The starting design is an antibody Fv modelled against a cupin type-2 domain-containing protein.

Target sequence: MLTPATVGSTSGFMGVAIVQPGDRIGEHYHPYSEEFVYVVCGELEVDLDGEPHPLRPEQGLMIPINMRHRFRNVGNVEARIVFHLGPLAPRPALGHVDTEGTDTVAAAPADRAQVRS

Starting Fv: VH: EVQLVESGGGLVQPKGSLKLSCATSGFTISEASFHWVRQAPGKDLEWVARISKLSLNYATYYAASVKDRITISRDDSQSMLYLEMNSLRSEDTAMYYCVRHEGDPEGEISYFWGQGTTLTVSS VL: EIQMTQTTSSLSASLGDRVTISCRASQDIDDYLNWYQQQPDGAVKLLIYYASTLASGVPSRFSGSGSGTDYSLTITNLEQEDIATYFCQQVYFSTYTFGGGTKLEIK

This is the structural model for those sequences.
């Protein structure tokens, strides 16, 4: 993760998320930040306000502020994405709102996608 | 009140072209995504195409059966959705429905269907 | 491509009955399934999304269940207005597929 705490960034942060086959980054939104995503490998479907959109290697995506999103690995190999969020929330805890339903085995804490270094 | 009104159907000759329209009202069009769904007489529903909302850059997706012959488009300033169809075939004869998809920020999902317009491709 | 199969094409039942309509996907769709009601005049509305979530304004006598590849729509206390054709639809991928429909008639 490239963050204020690790490198002193002031406008945003960047990280990598790894999603195993059949797993997901659970539904959430960012109330302060736009999110830019680039797919390194794997086959993803991204739910954006409830609509599935394919993401494949070498494709990018911008997710607007307050848009609910979920990344699903619909392939049979590991998926890896690079993401950047900006501007920063006033505090890291305010930058992420989990909206995923309870008790999904594939749901992961979305924080590992937004704050990883 | 939400309204979706399809028009532009009718009788067309094979290999012809036609542009269907869907007039929308009663909601903020830029916050909605749209689909076209068709149903041949006595047959199943078939999803044809969809176009996403403004914040998703109007991305388009097509069923494999119609790819390269059909174009979905929208004009938010006129509150209109379109389906342009080229190289028409007898299997394109169907009732065509305009469908609005909207997810609200609280996560509720809605689909609203129009009443449909009939396209007949003469044999 | 994901195929959606409704093996029962028509059903007959009595008013007040409970019926179950089945839908099977050709692969796991992770509850990404909608149910629609099409009236005899052609009008269509959403009943259920995400396999089990009731759409706004739909009576609670409708419910959805299932997971993986096998899904069901249940209607309890059948009423005359429930005469319709019921379709499932997968929304797991960016291109959608409907099932073949199940026509419900009341004796």

Nobody has measured binding here; all structures and effects come from structure prediction. H: and L: mark the heavy and light chains, each numbered sequentially, and unprefixed residues are the target's.

The Fv sits across strands and neighbouring loops. The heavy chain engages acidic Asp49 and Glu51 and a patch formed by Leu48, His53 and Met67. The light chain reaches Arg24, Arg70 and Arg72, along with Asp47 and Val74.

## Design 1: L:Tyr92Phe

Once L:Tyr92Phe is introduced, the Fv is predicted to bind neither more tightly nor more weakly. Both rings in this CDR-L3 position lie against Arg72 and Val74, and the hydrogen bond to Arg72 comes from the backbone, so the hydroxyl seems dispensable. The parent sequence stays.

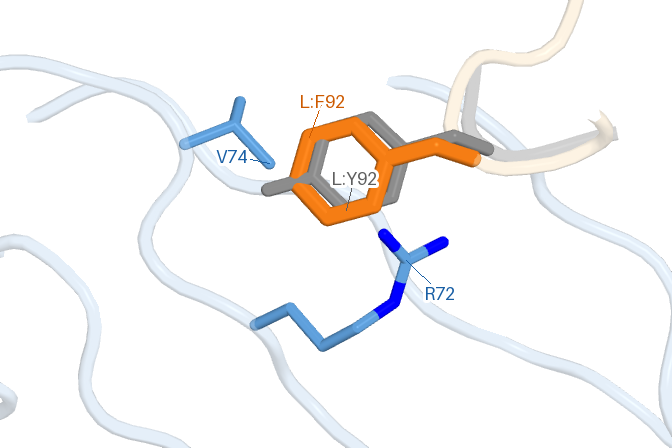
L:Tyr92Phe beside Arg72 and Val74, with the old side chain gray, the new one orange and target residues blue. The close-ups each come from a single predicted structure, whose polar contacts are dashed; the text follows the consensus of the predictions, so the two can differ.

## Design 2: H:His101Tyr + L:Asp30Arg

Predicted engagement of the target by the H:His101Tyr + L:Asp30Arg variant wanes drastically, and the model cannot place it reliably. In the parent, H:His101 of CDR-H3 hydrogen-bonds to Glu51, while L:Asp30 of CDR-L1 forms a salt bridge with Arg24. Tyrosine may be too bulky, and arginine would face a like charge. Either could be responsible.

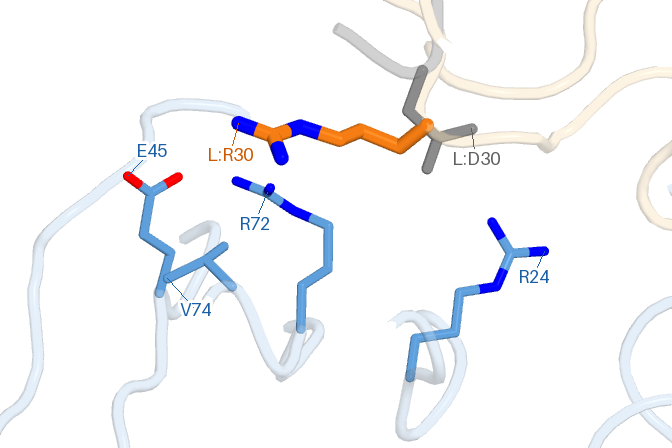
L:Asp30Arg with Arg24, Glu45, Arg72 and Val74.

## Design 3: L:Asp30Thr

For L:Asp30Thr alone, the predicted direction of binding is steeply downward, again without a trustworthy placement. Threonine brings no repelling charge, so simply losing the salt bridge to Arg24 appears costly. The aspartate is kept.

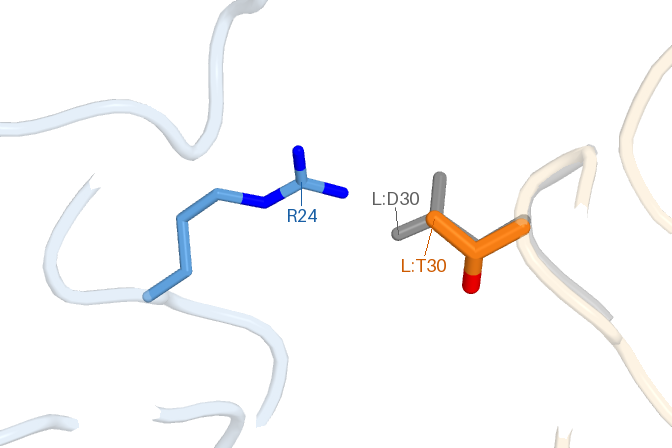
L:Asp30Thr laid onto the parent's pose, next to Arg24.

## Design 4: H:Ser55Asp + L:Tyr96Leu

With H:Ser55Asp + L:Tyr96Leu in place, the Fv is expected to underperform the parent sequence badly, and its position is uncertain. H:Ser55 in CDR-H2 only grazes Pro64 and Met67, nonpolar neighbours for a new carboxylate. L:Tyr96 in CDR-L3 rests on Pro52, a ring-against-ring contact that leucine cannot copy. The two effects cannot be separated.

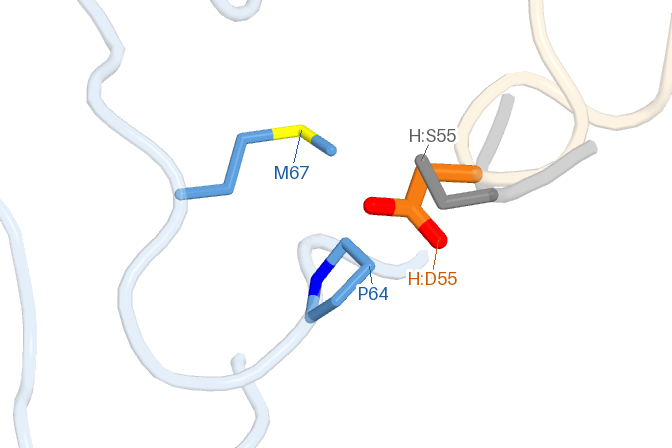
H:Ser55Asp laid onto the parent's pose, near Pro64 and Met67.

## Design 5: H:Lys53Leu + H:Gly103Asp

What H:Lys53Leu + H:Gly103Asp produces is far weaker predicted binding, with no dependable bound structure. Both positions face Asp49: H:Lys53 of CDR-H2 forms a salt bridge with it, and H:Gly103 of CDR-H3 just brushes it. Removing a positive partner while adding a negative neighbour probably makes this acidic loop hard to accommodate.

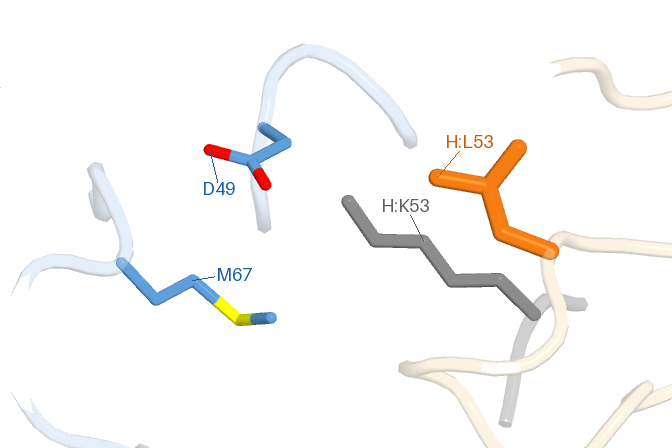
H:Lys53Leu with Asp49 and Met67.

## Design 6: H:Glu106Asp + L:Tyr32Glu

The way I read the prediction, H:Glu106Asp + L:Tyr32Glu is a loss for binding. L:Tyr32 in CDR-L1 hydrogen-bonds to Asp47, Arg70 and Arg72 and leans on Asp47 and Arg72. Glutamate replaces all that with a salt bridge to Arg70.

In CDR-H3, H:Asp106 trades a backbone hydrogen bond to Arg68 for packing and a salt bridge, but sits near the like-charged Glu27. H:Pro105 also loses its backbone bond to Arg68. The new charge pairs apparently do not repay what is lost.

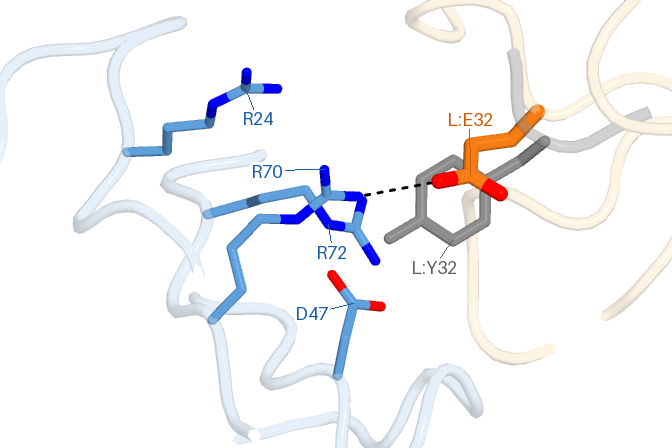
L:Tyr32Glu among Arg24, Asp47, Arg70 and Arg72.

## Design 7: H:Gly103Tyr + L:Tyr32Thr

Once H:Gly103Tyr + L:Tyr32Thr is introduced, modelled binding is about the same. L:Thr32 keeps only a contact with Arg72. Meanwhile H:Tyr103 reaches Asp49, Gly50 and Arg68 and hydrogen-bonds to Glu27, much more than glycine managed. A heavy-chain gain may be cancelling a light-chain loss. Neither mutation is carried forward.

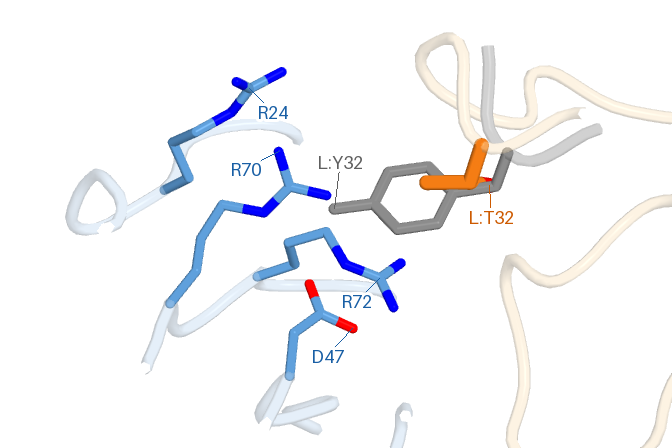
L:Tyr32Thr among Arg24, Asp47, Arg70 and Arg72.

## Design 8: H:Leu56Ile

Predicted engagement by the H:Leu56Ile variant intensifies, and it becomes the parent sequence. Both side chains in this CDR-H2 position nestle against Leu48, His53 and Met67, so the contacts do not explain the gain. Isoleucine branches closer to the backbone and may fit this largely hydrophobic patch more snugly.

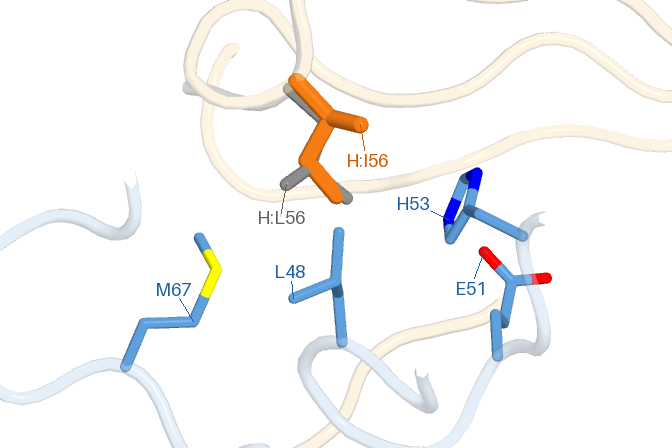
H:Leu56Ile with Leu48, Glu51, His53 and Met67.

## Design 9: L:Tyr92Phe + L:Phe93Leu

For L:Tyr92Phe + L:Phe93Leu, the computed direction of binding is upward, and both are carried forward. L:Phe92 holds on to Arg72 but slips off Val74 in this model, while L:Leu93 touches Glu45 and Val74 as phenylalanine did. Elsewhere, L:Tyr50 gains a hydrogen bond to Arg24, and H:Arg50 loses its salt bridge to Glu51.

These exchanges offer no clear cause. Since L:Tyr92Phe alone was neutral earlier, I suspect the smaller leucine fits better.

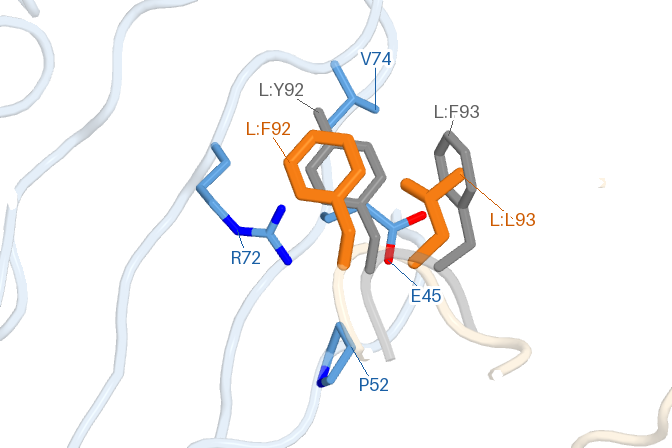
L:Tyr92Phe + L:Phe93Leu with Glu45, Pro52, Arg72 and Val74.

## Design 10: L:Phe92His

With L:Phe92His in place, the Fv appears to match the parent sequence in predicted binding. Histidine no longer lies against Arg72, but the backbone hydrogen bond survives, and the heavy chain picks up contacts with Leu61, Asn66 and Met67. The backbone may matter more here than the choice of ring. L:Phe92 stays.

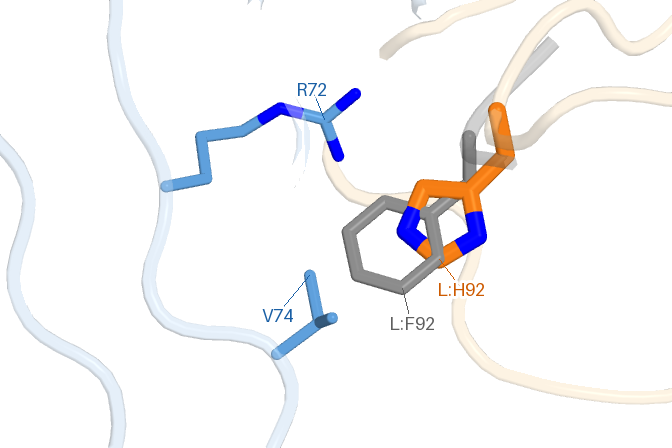
L:Phe92His beside Arg72 and Val74.

## Design 11: H:Gly103Met + L:Asp31Gly

What H:Gly103Met + L:Asp31Gly produces is tighter predicted binding, making this the new parent sequence. Methionine extends over Asp49, Gly50 and Arg68, as tyrosine did in design 7, covering surface without adding charge. L:31 in CDR-L1 has no consistent target contact before or after, though the bond from L:Tyr50 to Arg24 disappears. The added packing is the likelier explanation, but glycine could help by changing its loop's flexibility.

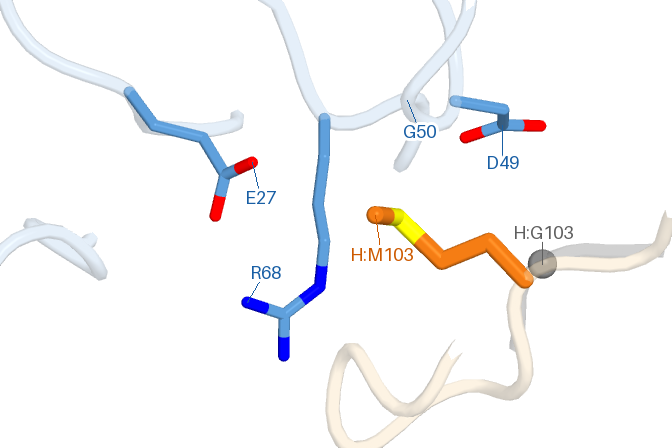
H:Gly103Met with Glu27, Asp49, Gly50 and Arg68.

## Design 12: L:Phe92Tyr

As I see it, L:Phe92Tyr is a non-event for predicted binding, so the parent sequence stands. In this background both rings touch Arg72 and Val74 and keep the backbone bond. That strengthens the case that L:Leu93 supplied the gain in design 9.

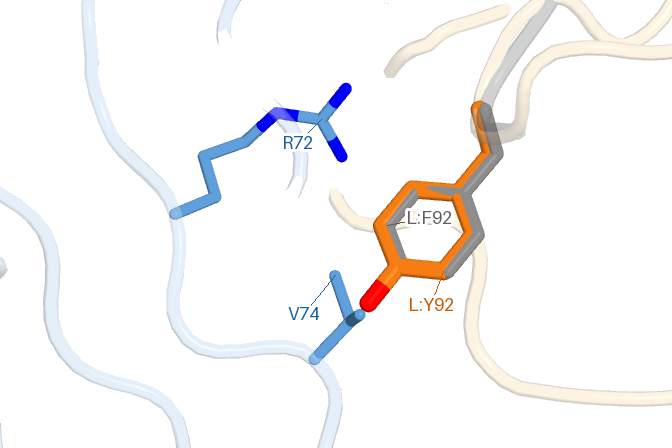
L:Phe92Tyr beside Arg72 and Val74.

## Design 13: H:Ile56Asp

Once H:Ile56Asp is introduced, the Fv is predicted to be a far weaker binder, with no convincing placement. Isoleucine covered Leu48, His53 and Met67. Aspartate offers less hydrophobic surface and would have to shed water to sit there, which plausibly explains the drop.

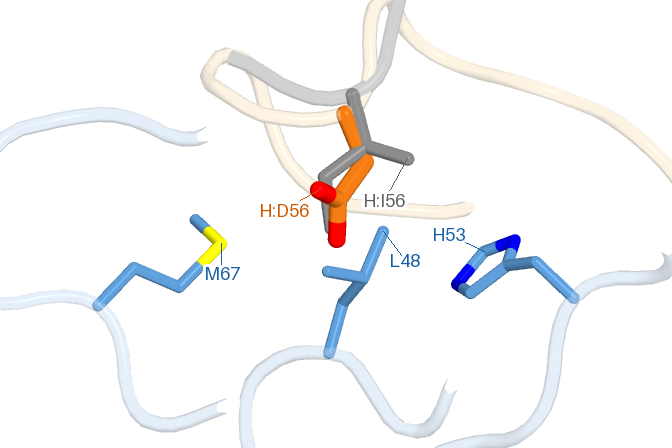
H:Ile56Asp laid onto the parent's pose, with Leu48, His53 and Met67.

## Design 14: H:Ser55Gly + L:Tyr32Arg

Modelled engagement by the H:Ser55Gly + L:Tyr32Arg variant wanes, and neither mutation is kept. H:Gly55 stays peripheral, skimming Met62 and Pro64. L:Arg32 forms a salt bridge with Asp47, but gives up the contacts with Arg72 and presses against like-charged Arg70. L:Asp30 gains a bridge to Arg70, while H:Met103 leaves Gly50. Taken with design 6, this suggests that the mixed charges around L:32 suit neutral tyrosine better than either charge, although neither substitution was tried alone.

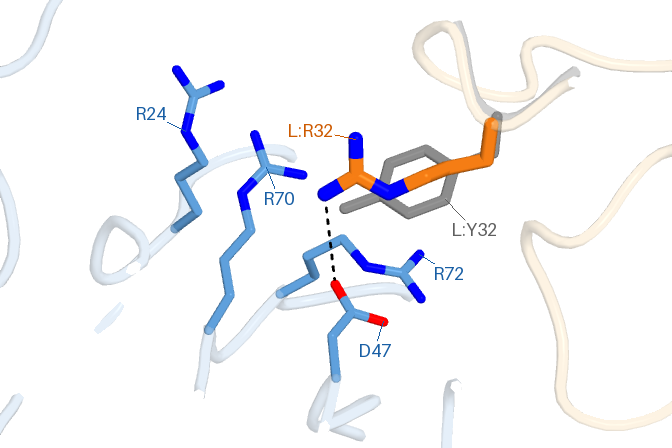
L:Tyr32Arg among Arg24, Asp47, Arg70 and Arg72.

## The resulting sequence

The best overall is design 11, carrying H:Leu56Ile + H:Gly103Met + L:Asp31Gly + L:Tyr92Phe + L:Phe93Leu. It is predicted to bind far better than the start, with a confidently modelled interface.

Final Fv: VH: EVQLVESGGGLVQPKGSLKLSCATSGFTISEASFHWVRQAPGKDLEWVARISKLSINYATYYAASVKDRITISRDDSQSMLYLEMNSLRSEDTAMYYCVRHEMDPEGEISYFWGQGTTLTVSS VL: EIQMTQTTSSLSASLGDRVTISCRASQDIDGYLNWYQQQPDGAVKLLIYYASTLASGVPSRFSGSGSGTDYSLTITNLEQEDIATYFCQQVFLSTYTFGGGTKLEIK

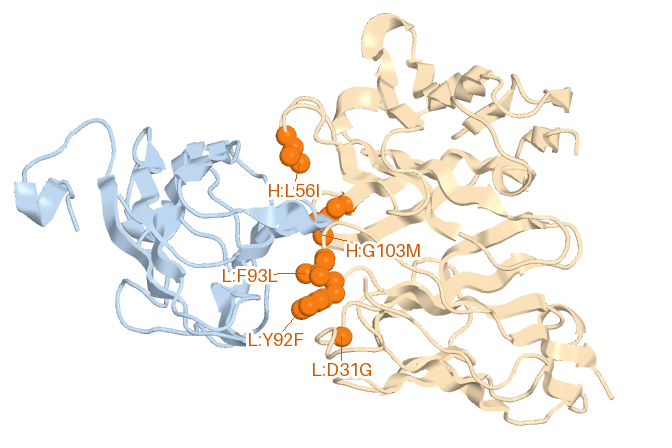
The final complex, with the target pale blue, the binder pale orange and side chains that differ from the start as orange spheres.

## What this target wants

The predictions favor keeping the polar anchors. The clearest is an acid at L:30 opposite Arg24. With less direct evidence, they favor H:Lys53 at Asp49, L:Tyr32 among Asp47, Arg70 and Arg72, and H:His101, which joins H:Ser33 and H:His35 in hydrogen-bonding to Glu51. The best model also retains backbone bonds from H:105 and H:106 to Arg68, with L:Tyr96 on Pro52 and H:Tyr61 on His53 and Pro54.

Around these anchors, the predictions favor well-fitted nonpolar side chains: isoleucine at H:56, probably leucine at L:93, and probably a long, uncharged residue such as methionine at H:103. L:92 accepts tyrosine, phenylalanine or histidine. They disfavor losing the L:30 acid or putting aspartate on the Leu48 and Met67 patch and, more tentatively, adding negative charge near Asp49 or either charge at L:32.